Biochemist: The target is a chemosensory protein from Ditrysia.

Target sequence: MKIFLIFALALAACSAETYTTENDNFDITAVVADTEALRKLTNCFIDKGECDTVGAGFKEDLGEAVEQACKKCTDAQKHIFKHFIAGLKEKLPAENQAFRNKYDPQNKYFVALEEAVAKY

Starting antibody Fv: VH: QVQLVQSGAEVKKPGASVKVSCKASGYEETNRAIHWVRQAPGQGLEWMGRISRDPSDIKYAPRLQDRVTMTRDTSTSTVYMELSSLRSEDTAVYYCARLGRNLPNYWGQGTTVTVSS VL: DVVMTQSPLSLPVTLGQPASISCKSSQSLLSLYGITLLNWFQQRPGQSPRRLIYEVSNRDSGVPDRFSGSGSGTDFTLKISRVEAEDVGVYYCMQNLLPPFTFGQGTRLEIK

Predicted starting complex, target first:
Amino acid sequence: MKIFLIFALALAACSAETYTTENDNFDITAVVADTEALRKLTNCFIDKGECDTVGAGFKEDLGEAVEQACKKCTDAQKHIFKHFIAGLKEKLPAENQAFRNKYDPQNKYFVALEEAVAKY
Amino acid sequence: QVQLVQSGAEVKKPGASVKVSCKASGYEETNRAIHWVRQAPGQGLEWMGRISRDPSDIKYAPRLQDRVTMTRDTSTSTVYMELSSLRSEDTAVYYCARLGRNLPNYWGQGTTVTVSS
Amino acid sequence: DVVMTQSPLSLPVTLGQPASISCKSSQSLLSLYGITLLNWFQQRPGQSPRRLIYEVSNRDSGVPDRFSGSGSGTDFTLKISRVEAEDVGVYYCMQNLLPPFTFGQGTRLEIK
């Protein structure tokens, strides 16, 4: 009983340290499959296009998430980030370079980020 | 579980500026995007803009972009909205709000700004 | 800018009777990601606005189930199944698909 209560409190504290779950049900697979949707989302992130509310929500945490290797991401957010990165590399090489230039101009963060999200 | 508390009422002359503060407090993260919405007496709601967690990520309503400035101080969880070159039409209640898409919304109590000669 | 048009602008209702408010947008509120970004707000006399409904039909926590939202594309409806005295106030639809976010003109609900 005591161990269970302590464990439950620790789990609650850990979940309080993540980004909001507002977009955790986002269907990244559908977005990556649609090159124009992926381009519009990416252009929001790199300041080359308008952000709708969904894009703006992701963008709010994006800089910190890159710098910290998604430390504060939920499992769903790591899954989304993994597939976004993979889709961007495959389908939109110019936008991928612009994304890296904006969020990792010194090439310090992306290796750790990719490792942190790889298994999600 | 976020509370937004705004600065008190202001009376201004035409041509002046006003700066309204909005302080967030609570158990949830307090440095999220904050929106400003105003309401002239007897009128509807007008969105003025948003300042994101990143203070450099700002969007102003085009009607106001030449006169409105939004800033934030993350160390105090406080957002500021400054409106310059005030006109009588700027008489309104000014609200700050945290407008989650599918998460809870939180609104400040409102700040009355009166512009009169 | 997306124009939001409400009708009626004034809605006197007998206590306990249903009320219905229409909102039309000048363009579709369906995002590229399959989400329709239409909200309903209530403003009671002397109070800050309060969101009732998000994404067309989802009630916020603490909103009574007599409030329901429906619609798609450009046509949306807020319904109150049985109006109570506490429902007096102004109701606004609002789109948050794209900045500038825009509100309808408001519908003033009164008990007659």

Structural biologist: Every structure and binding effect we discuss is a computed prediction, with no measurement behind it.

Biochemist: Numbering each chain sequentially, the first design changes VH Arg32 to Leu, VH Arg101 to His and VL Phe101 to Ser. What happens?

Structural biologist: Predicted binding is reduced. VH Leu32 loses arginine's salt bridges to target Glu60 and Asp61, and VL Ser101 loses a faint contact with target Thr53. VH His101 still hydrogen-bonds to target Glu22 and Asn23 but leaves Thr53, and the antibody shifts. Removing positive charge from this acidic site is a plausible cause, though no change is isolated. The starting antibody remains the parent sequence.

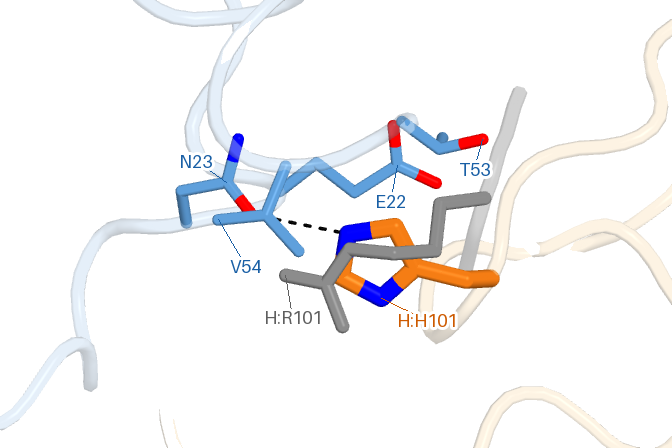
VH Arg101 to His beside target Glu22, Asn23 and Thr53, with the old side chain gray, the new one orange and target residues blue. The close-ups each come from a single predicted structure, whose polar contacts are dashed; only those that persist from model to model count as bonds in the text.

Biochemist: What about VH Gly100 to Tyr, in CDR-H3?

Structural biologist: The modelled interface improves. Glycine only grazes target Glu22, whereas tyrosine rests against both Thr20 and Glu22, probably filling empty space along that target loop. This becomes the parent sequence.

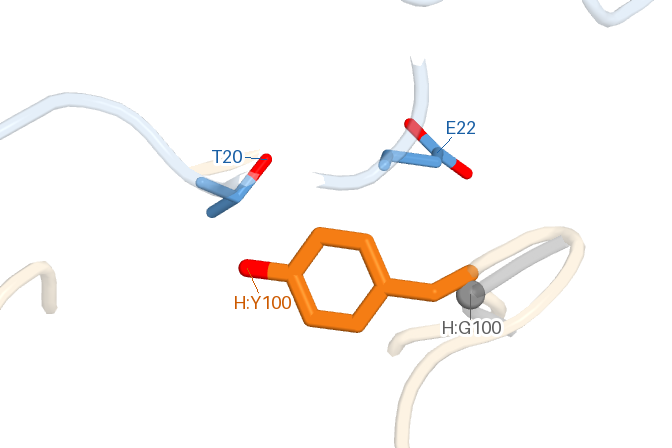
VH Gly100 to Tyr, with target Thr20 and Glu22.

Biochemist: And VL Leu37 to Phe, in CDR-L1?

Structural biologist: Predicted binding is essentially unchanged. The ring lies against target Thr53 and Val54, where leucine hardly reaches Thr53. However, VH Arg101 loses a hydrogen bond to the target's Glu22 backbone, which may offset the gain. The parent sequence stays.

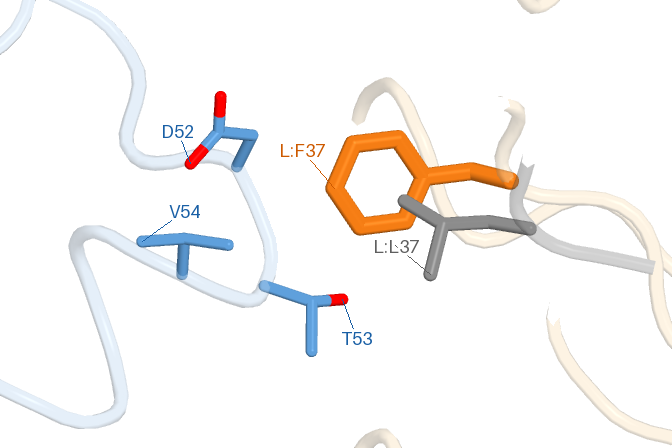
VL Leu37 to Phe, with target Asp52, Thr53 and Val54.

Biochemist: Suppose VL Leu37 to Phe comes with VL Leu32 to Val, VH Glu29 to Asp and VH Ser52 to Ala?

Structural biologist: That combination is expected to help. VL Phe37 again meets target Thr53 and Val54, and VL Val32 keeps leucine's contacts with target Ala37 and Lys40. VH position 29 still has no stable partner, and VH position 52 still skims target Glu60.

Elsewhere, VH Asp57 gains a salt bridge to target Lys59, and VH Arg101 a hydrogen bond to target Asn25. VH Arg53 loses its bridge to target Glu64 but escapes the like-charged Lys72. These indirect adjustments may explain the benefit. All four changes enter the parent sequence.

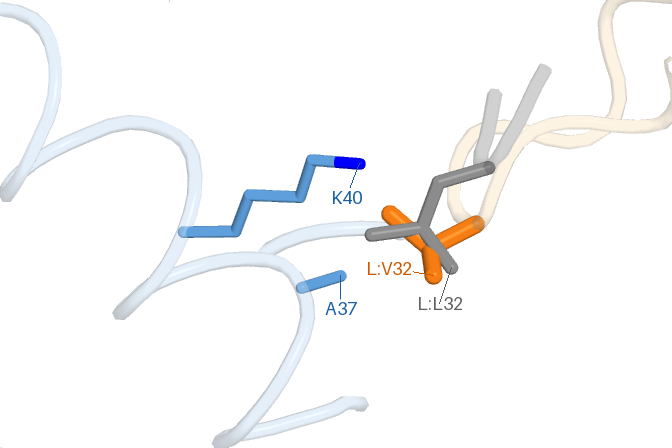
VL Leu32 to Val, with target Ala37 and Lys40.

Biochemist: What does VH Glu28 to Thr do in CDR-H1?

Structural biologist: It leaves predicted binding about the same. Threonine touches target Glu17, where glutamate has no lasting contact, but this peripheral addition seems to matter little. It is not carried forward.

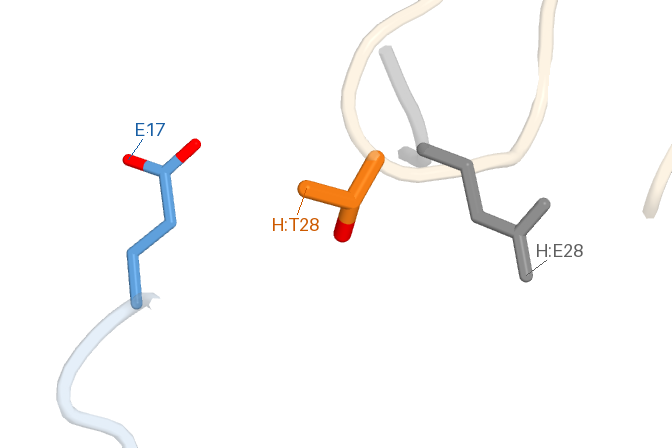
VH Glu28 to Thr, with target Glu17.

Biochemist: How about VH Asn102 to Thr, VL Leu29 to Val and VL Leu98 to Gly?

Structural biologist: Predicted binding is improved. VH Thr102 keeps the hydrogen bond to the target's Glu22 backbone, though it loses asparagine's packing there. VL position 29 stays out of contact, while VL Gly98 now brushes target Asp52. Its neighbour, VL Leu97, gains a backbone-to-backbone hydrogen bond with target Thr53, and VH Arg32 gains a salt bridge to target Glu22. Glycine's flexibility might let CDR-L3 settle closer, but the credit belongs to the set, which joins the parent sequence.

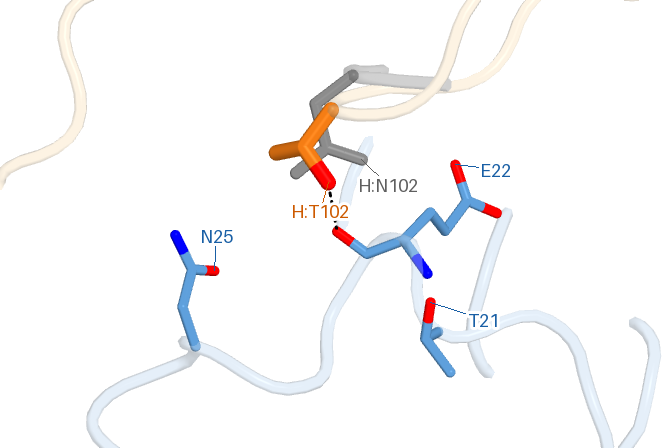
VH Asn102 to Thr, with target Thr21, Glu22 and Asn25.

Biochemist: Also in CDR-L3, what comes of VL Pro99 to Trp?

Structural biologist: The modelled interface is about as good as before. Proline scarcely meets target Cys51, while tryptophan hydrogen-bonds to its backbone, and VH Arg50 gains a salt bridge to target Glu60. The contacts don't explain why this brings no benefit. Proline stays.

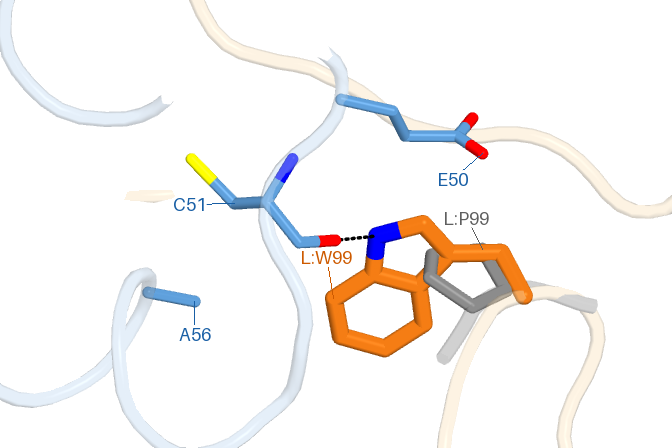
VL Pro99 to Trp, with target Glu50, Cys51 and Ala56.

Biochemist: And VL Tyr33 to Arg, in CDR-L1?

Structural biologist: This is expected to hurt. Tyrosine nestles among target Phe26, Val31, Ala37, Leu41 and Val54, and hydrogen-bonds to Asp52. Arginine makes only glancing contact with target Ala30 and Val31. Although much of the site is acidic, this patch is hydrophobic and probably suits a ring better than a charge. The parent sequence keeps tyrosine.

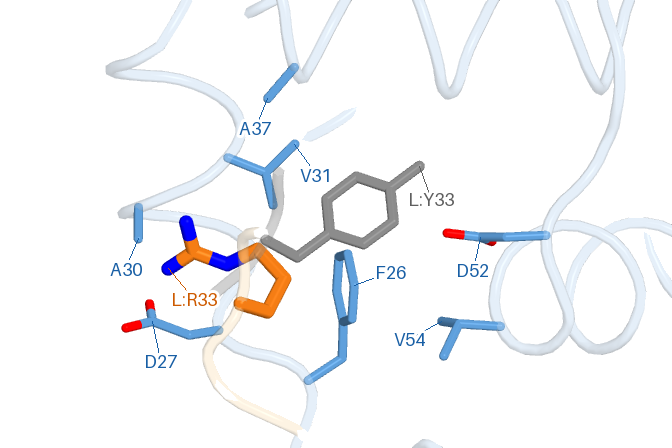
VL Tyr33 to Arg, with target Phe26, Val31, Ala37, Asp52 and Val54.

Biochemist: Next is VH Arg101 to Tyr with VH Leu103 to Arg and VL Phe37 to Tyr. How does it fare?

Structural biologist: The modelled interface deteriorates sharply. VH Tyr101 lies against target Gly57, giving up hydrogen bonds to Glu22, Asn23 and Asn25. VH Arg103 loses leucine's packing against target Glu22 and only skims Thr20 and Thr21. VL Tyr37 adds hydrogen bonds to target Asp52 and Val54, apparently too little to make up for CDR-H3 releasing its target loop. None of these is kept.

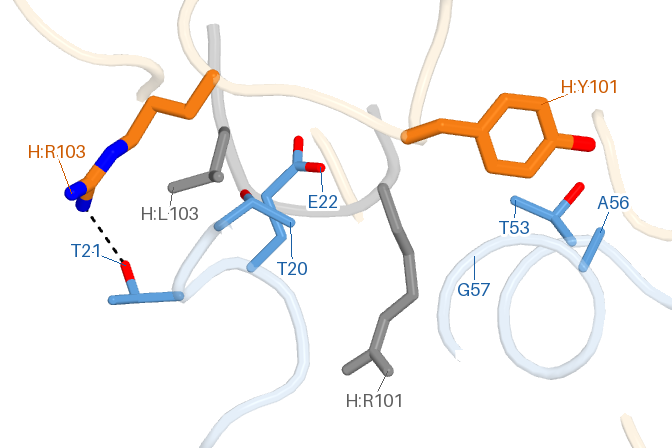
VH Arg101 to Tyr and VH Leu103 to Arg near target Thr20, Glu22 and Gly57, with the old binder laid onto the new pose.

Biochemist: What about VH Arg53 to His, in CDR-H2?

Structural biologist: Predicted binding holds roughly level. Histidine loses arginine's salt bridge to target Asp61 and its side-chain bond to the Glu60 backbone, but its own backbone still bonds to Glu60. The arginine side chain therefore looks dispensable, though the parent sequence retains it.

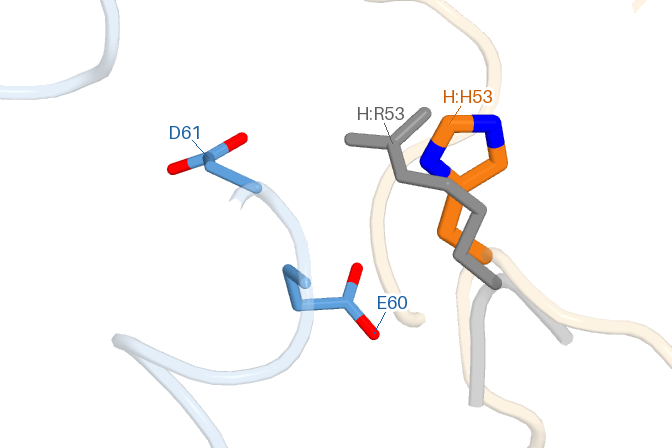
VH Arg53 to His, with target Glu60 and Asp61.

Biochemist: And VH Arg32 to Asn, together with VL Leu97 to Tyr and VL Pro99 to Ala?

Structural biologist: Predicted binding is greatly reduced. In CDR-H1, VH Arg32 bridges target Glu22 and Asp61 and bonds to the Gly57 backbone; asparagine merely grazes target Thr20. VH Ala33 also loses its bond to target Glu60. VL Tyr97 keeps the backbone link to target Thr53 and adds contact with Asp52, while VL Ala99 loses a faint touch on target Cys51. Losing the long, positive side chain seems the likeliest cause, and the design is dropped.

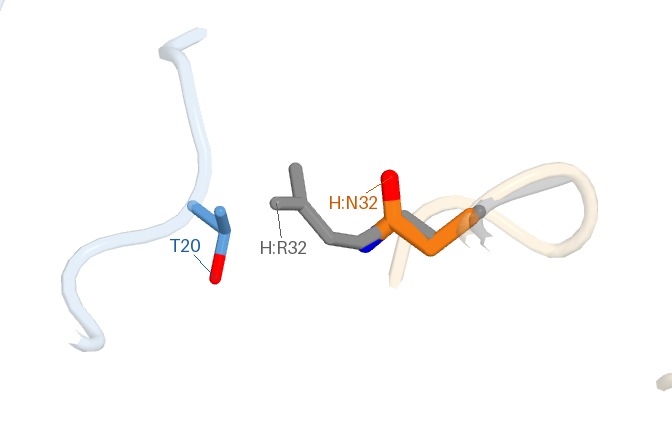
VH Arg32 to Asn near target Thr20, with the old binder laid onto the new pose.

Biochemist: What follows from VH Arg32 to Gly, VH Thr102 to Arg and VL Phe37 to Ile?

Structural biologist: Together they are expected to hurt. VH Gly32 cannot form the salt bridges, and VL Ile37 loses the ring's contact with target Thr53. VH Arg102 keeps the bond to target Glu22 and adds others to Thr21 and Asn25, which may partly compensate. The parent sequence stands.

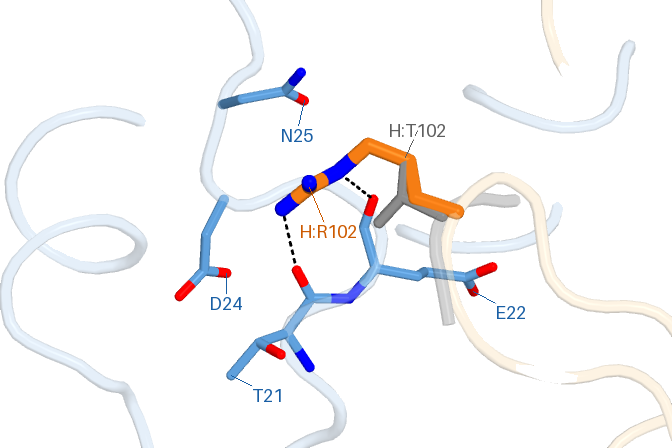
VH Thr102 to Arg, with target Thr21, Glu22, Asp24 and Asn25.

Biochemist: How does VL Val32 to Ile compare?

Structural biologist: It is expected to make little difference. The larger side chain keeps target Ala37 and Lys40 and also reaches Glu36, suggesting some latitude in size beside this helix. Valine stays.

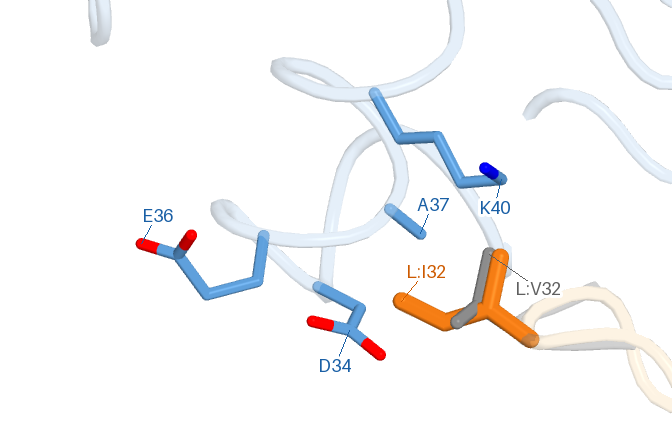
VL Val32 to Ile, with target Glu36, Ala37 and Lys40.

Biochemist: Take VH Ala33 to Tyr, VH Tyr100 to Ser, VH Arg101 to Gly and VL Tyr33 to Gly. What then?

Structural biologist: The modelled interface deteriorates severely. VH Ser100 and VH Gly101 retain only a light touch on target Glu22. VL Gly33 gives up the hydrophobic patch, making just a backbone bond with target Asp27. VH Tyr33 leans on target Ala56 and Glu60 but lacks alanine's backbone bond, and the antibody repositions. Stripping several large side chains probably removes too much of the fit, and nothing is carried forward.

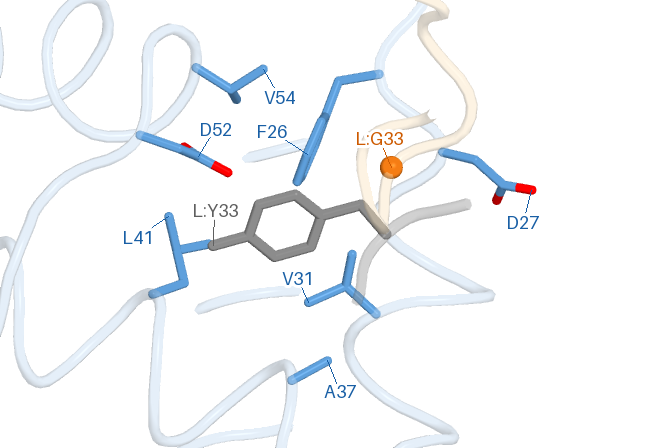
VL Tyr33 to Gly, with target Phe26, Asp27, Val31, Leu41 and Val54.

Biochemist: What about VH Asp57 to Glu, VH Tyr100 to Glu and VL Tyr33 to Met?

Structural biologist: Predicted binding is much reduced. VH Glu57 keeps the salt bridge to target Lys59 but approaches Asp47. VH Glu100 replaces ring packing with a negative charge beside target Glu22. VL Met33 holds only target Phe26 and Val54, without the hydrogen bond to Asp52. Charge repulsion and a poorly filled patch probably both contribute. The design is set aside.

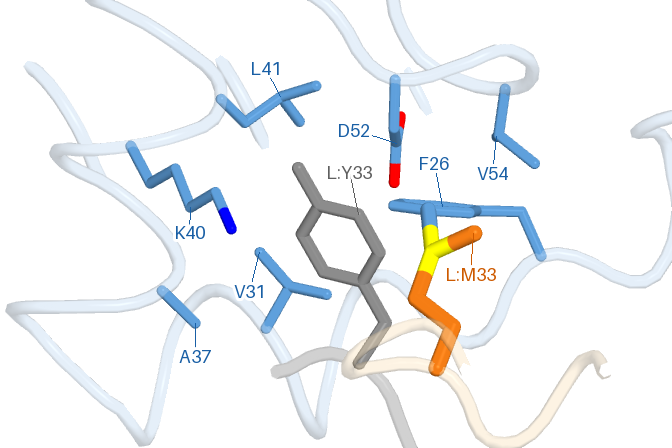
VL Tyr33 to Met, with target Phe26, Val31, Leu41, Asp52 and Val54.

Biochemist: And VH Thr102 to Tyr with VL Asn96 to Ser and VL Leu97 to His?

Structural biologist: These are expected to hurt substantially. VH Tyr102 keeps the bond to the target's Glu22 backbone and adds one to Thr21, but both CDR-L3 positions lose their backbone bonds to target Thr53. VH Arg32 also loses target Glu22, and VL Tyr33 its hydrogen bond to target Asp52. The new side chains may displace the loops, which would explain how backbone bonds can break. The parent sequence is retained.

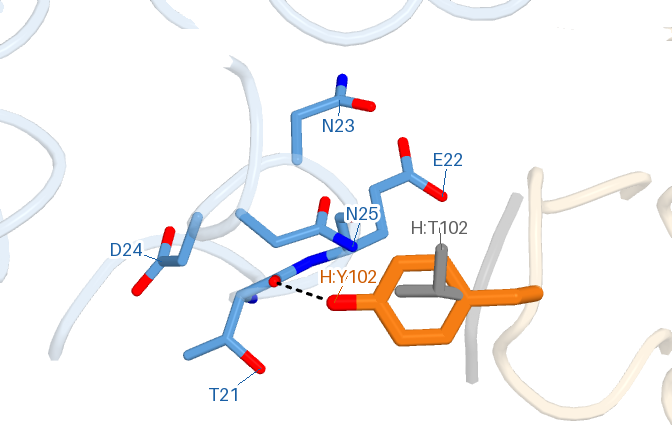
VH Thr102 to Tyr, with target Thr21, Glu22 and Asn25.

Biochemist: Which design is best overall?

Structural biologist: The sixth, whose predicted binding is greatly improved over the start, with a confidently modelled interface. It carries Asp29, Ala52, Tyr100 and Thr102 in VH, and Val29, Val32, Phe37 and Gly98 in VL.

Its sequence is: VH: QVQLVQSGAEVKKPGASVKVSCKASGYEDTNRAIHWVRQAPGQGLEWMGRIARDPSDIKYAPRLQDRVTMTRDTSTSTVYMELSSLRSEDTAVYYCARLYRTLPNYWGQGTTVTVSS VL: DVVMTQSPLSLPVTLGQPASISCKSSQSVLSVYGITFLNWFQQRPGQSPRRLIYEVSNRDSGVPDRFSGSGSGTDFTLKISRVEAEDVGVYYCMQNLGPPFTFGQGTRLEIK

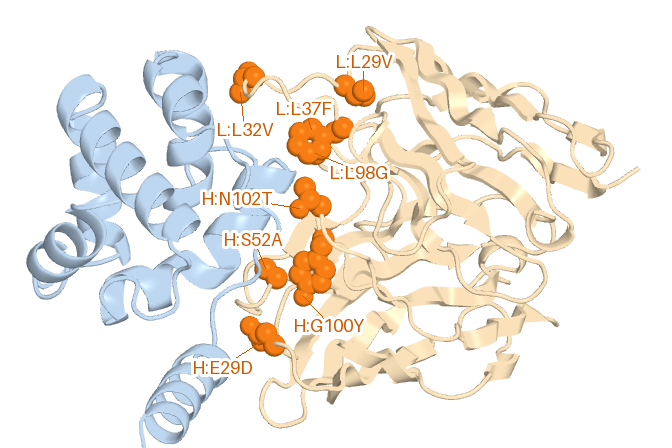
The final complex, with the target pale blue, the binder pale orange and side chains that differ from the start as orange spheres.

Biochemist: So what does this target want from a binder?

Structural biologist: The predictions favor tyrosine at VL 33, covering the target's hydrophobic patch and bonding to Asp52, and tyrosine at VH 100, against target Thr20 and Glu22. Single changes support both. They also favor arginine at VH 32, between target Glu22 and Asp61, arginine at VH 101, along target Glu22, Asn23 and Asn25, and backbone bonds from VL Asn96 and VL Leu97 to target Thr53, although that evidence comes from combined changes.

There is more freedom at VH 28, VH 53, VL 32 and VL 99, where contacts come or go with little predicted effect. The models argue against putting charge into the hydrophobic patch, shrinking the main anchoring side chains, or adding acidic residues beside the target's own.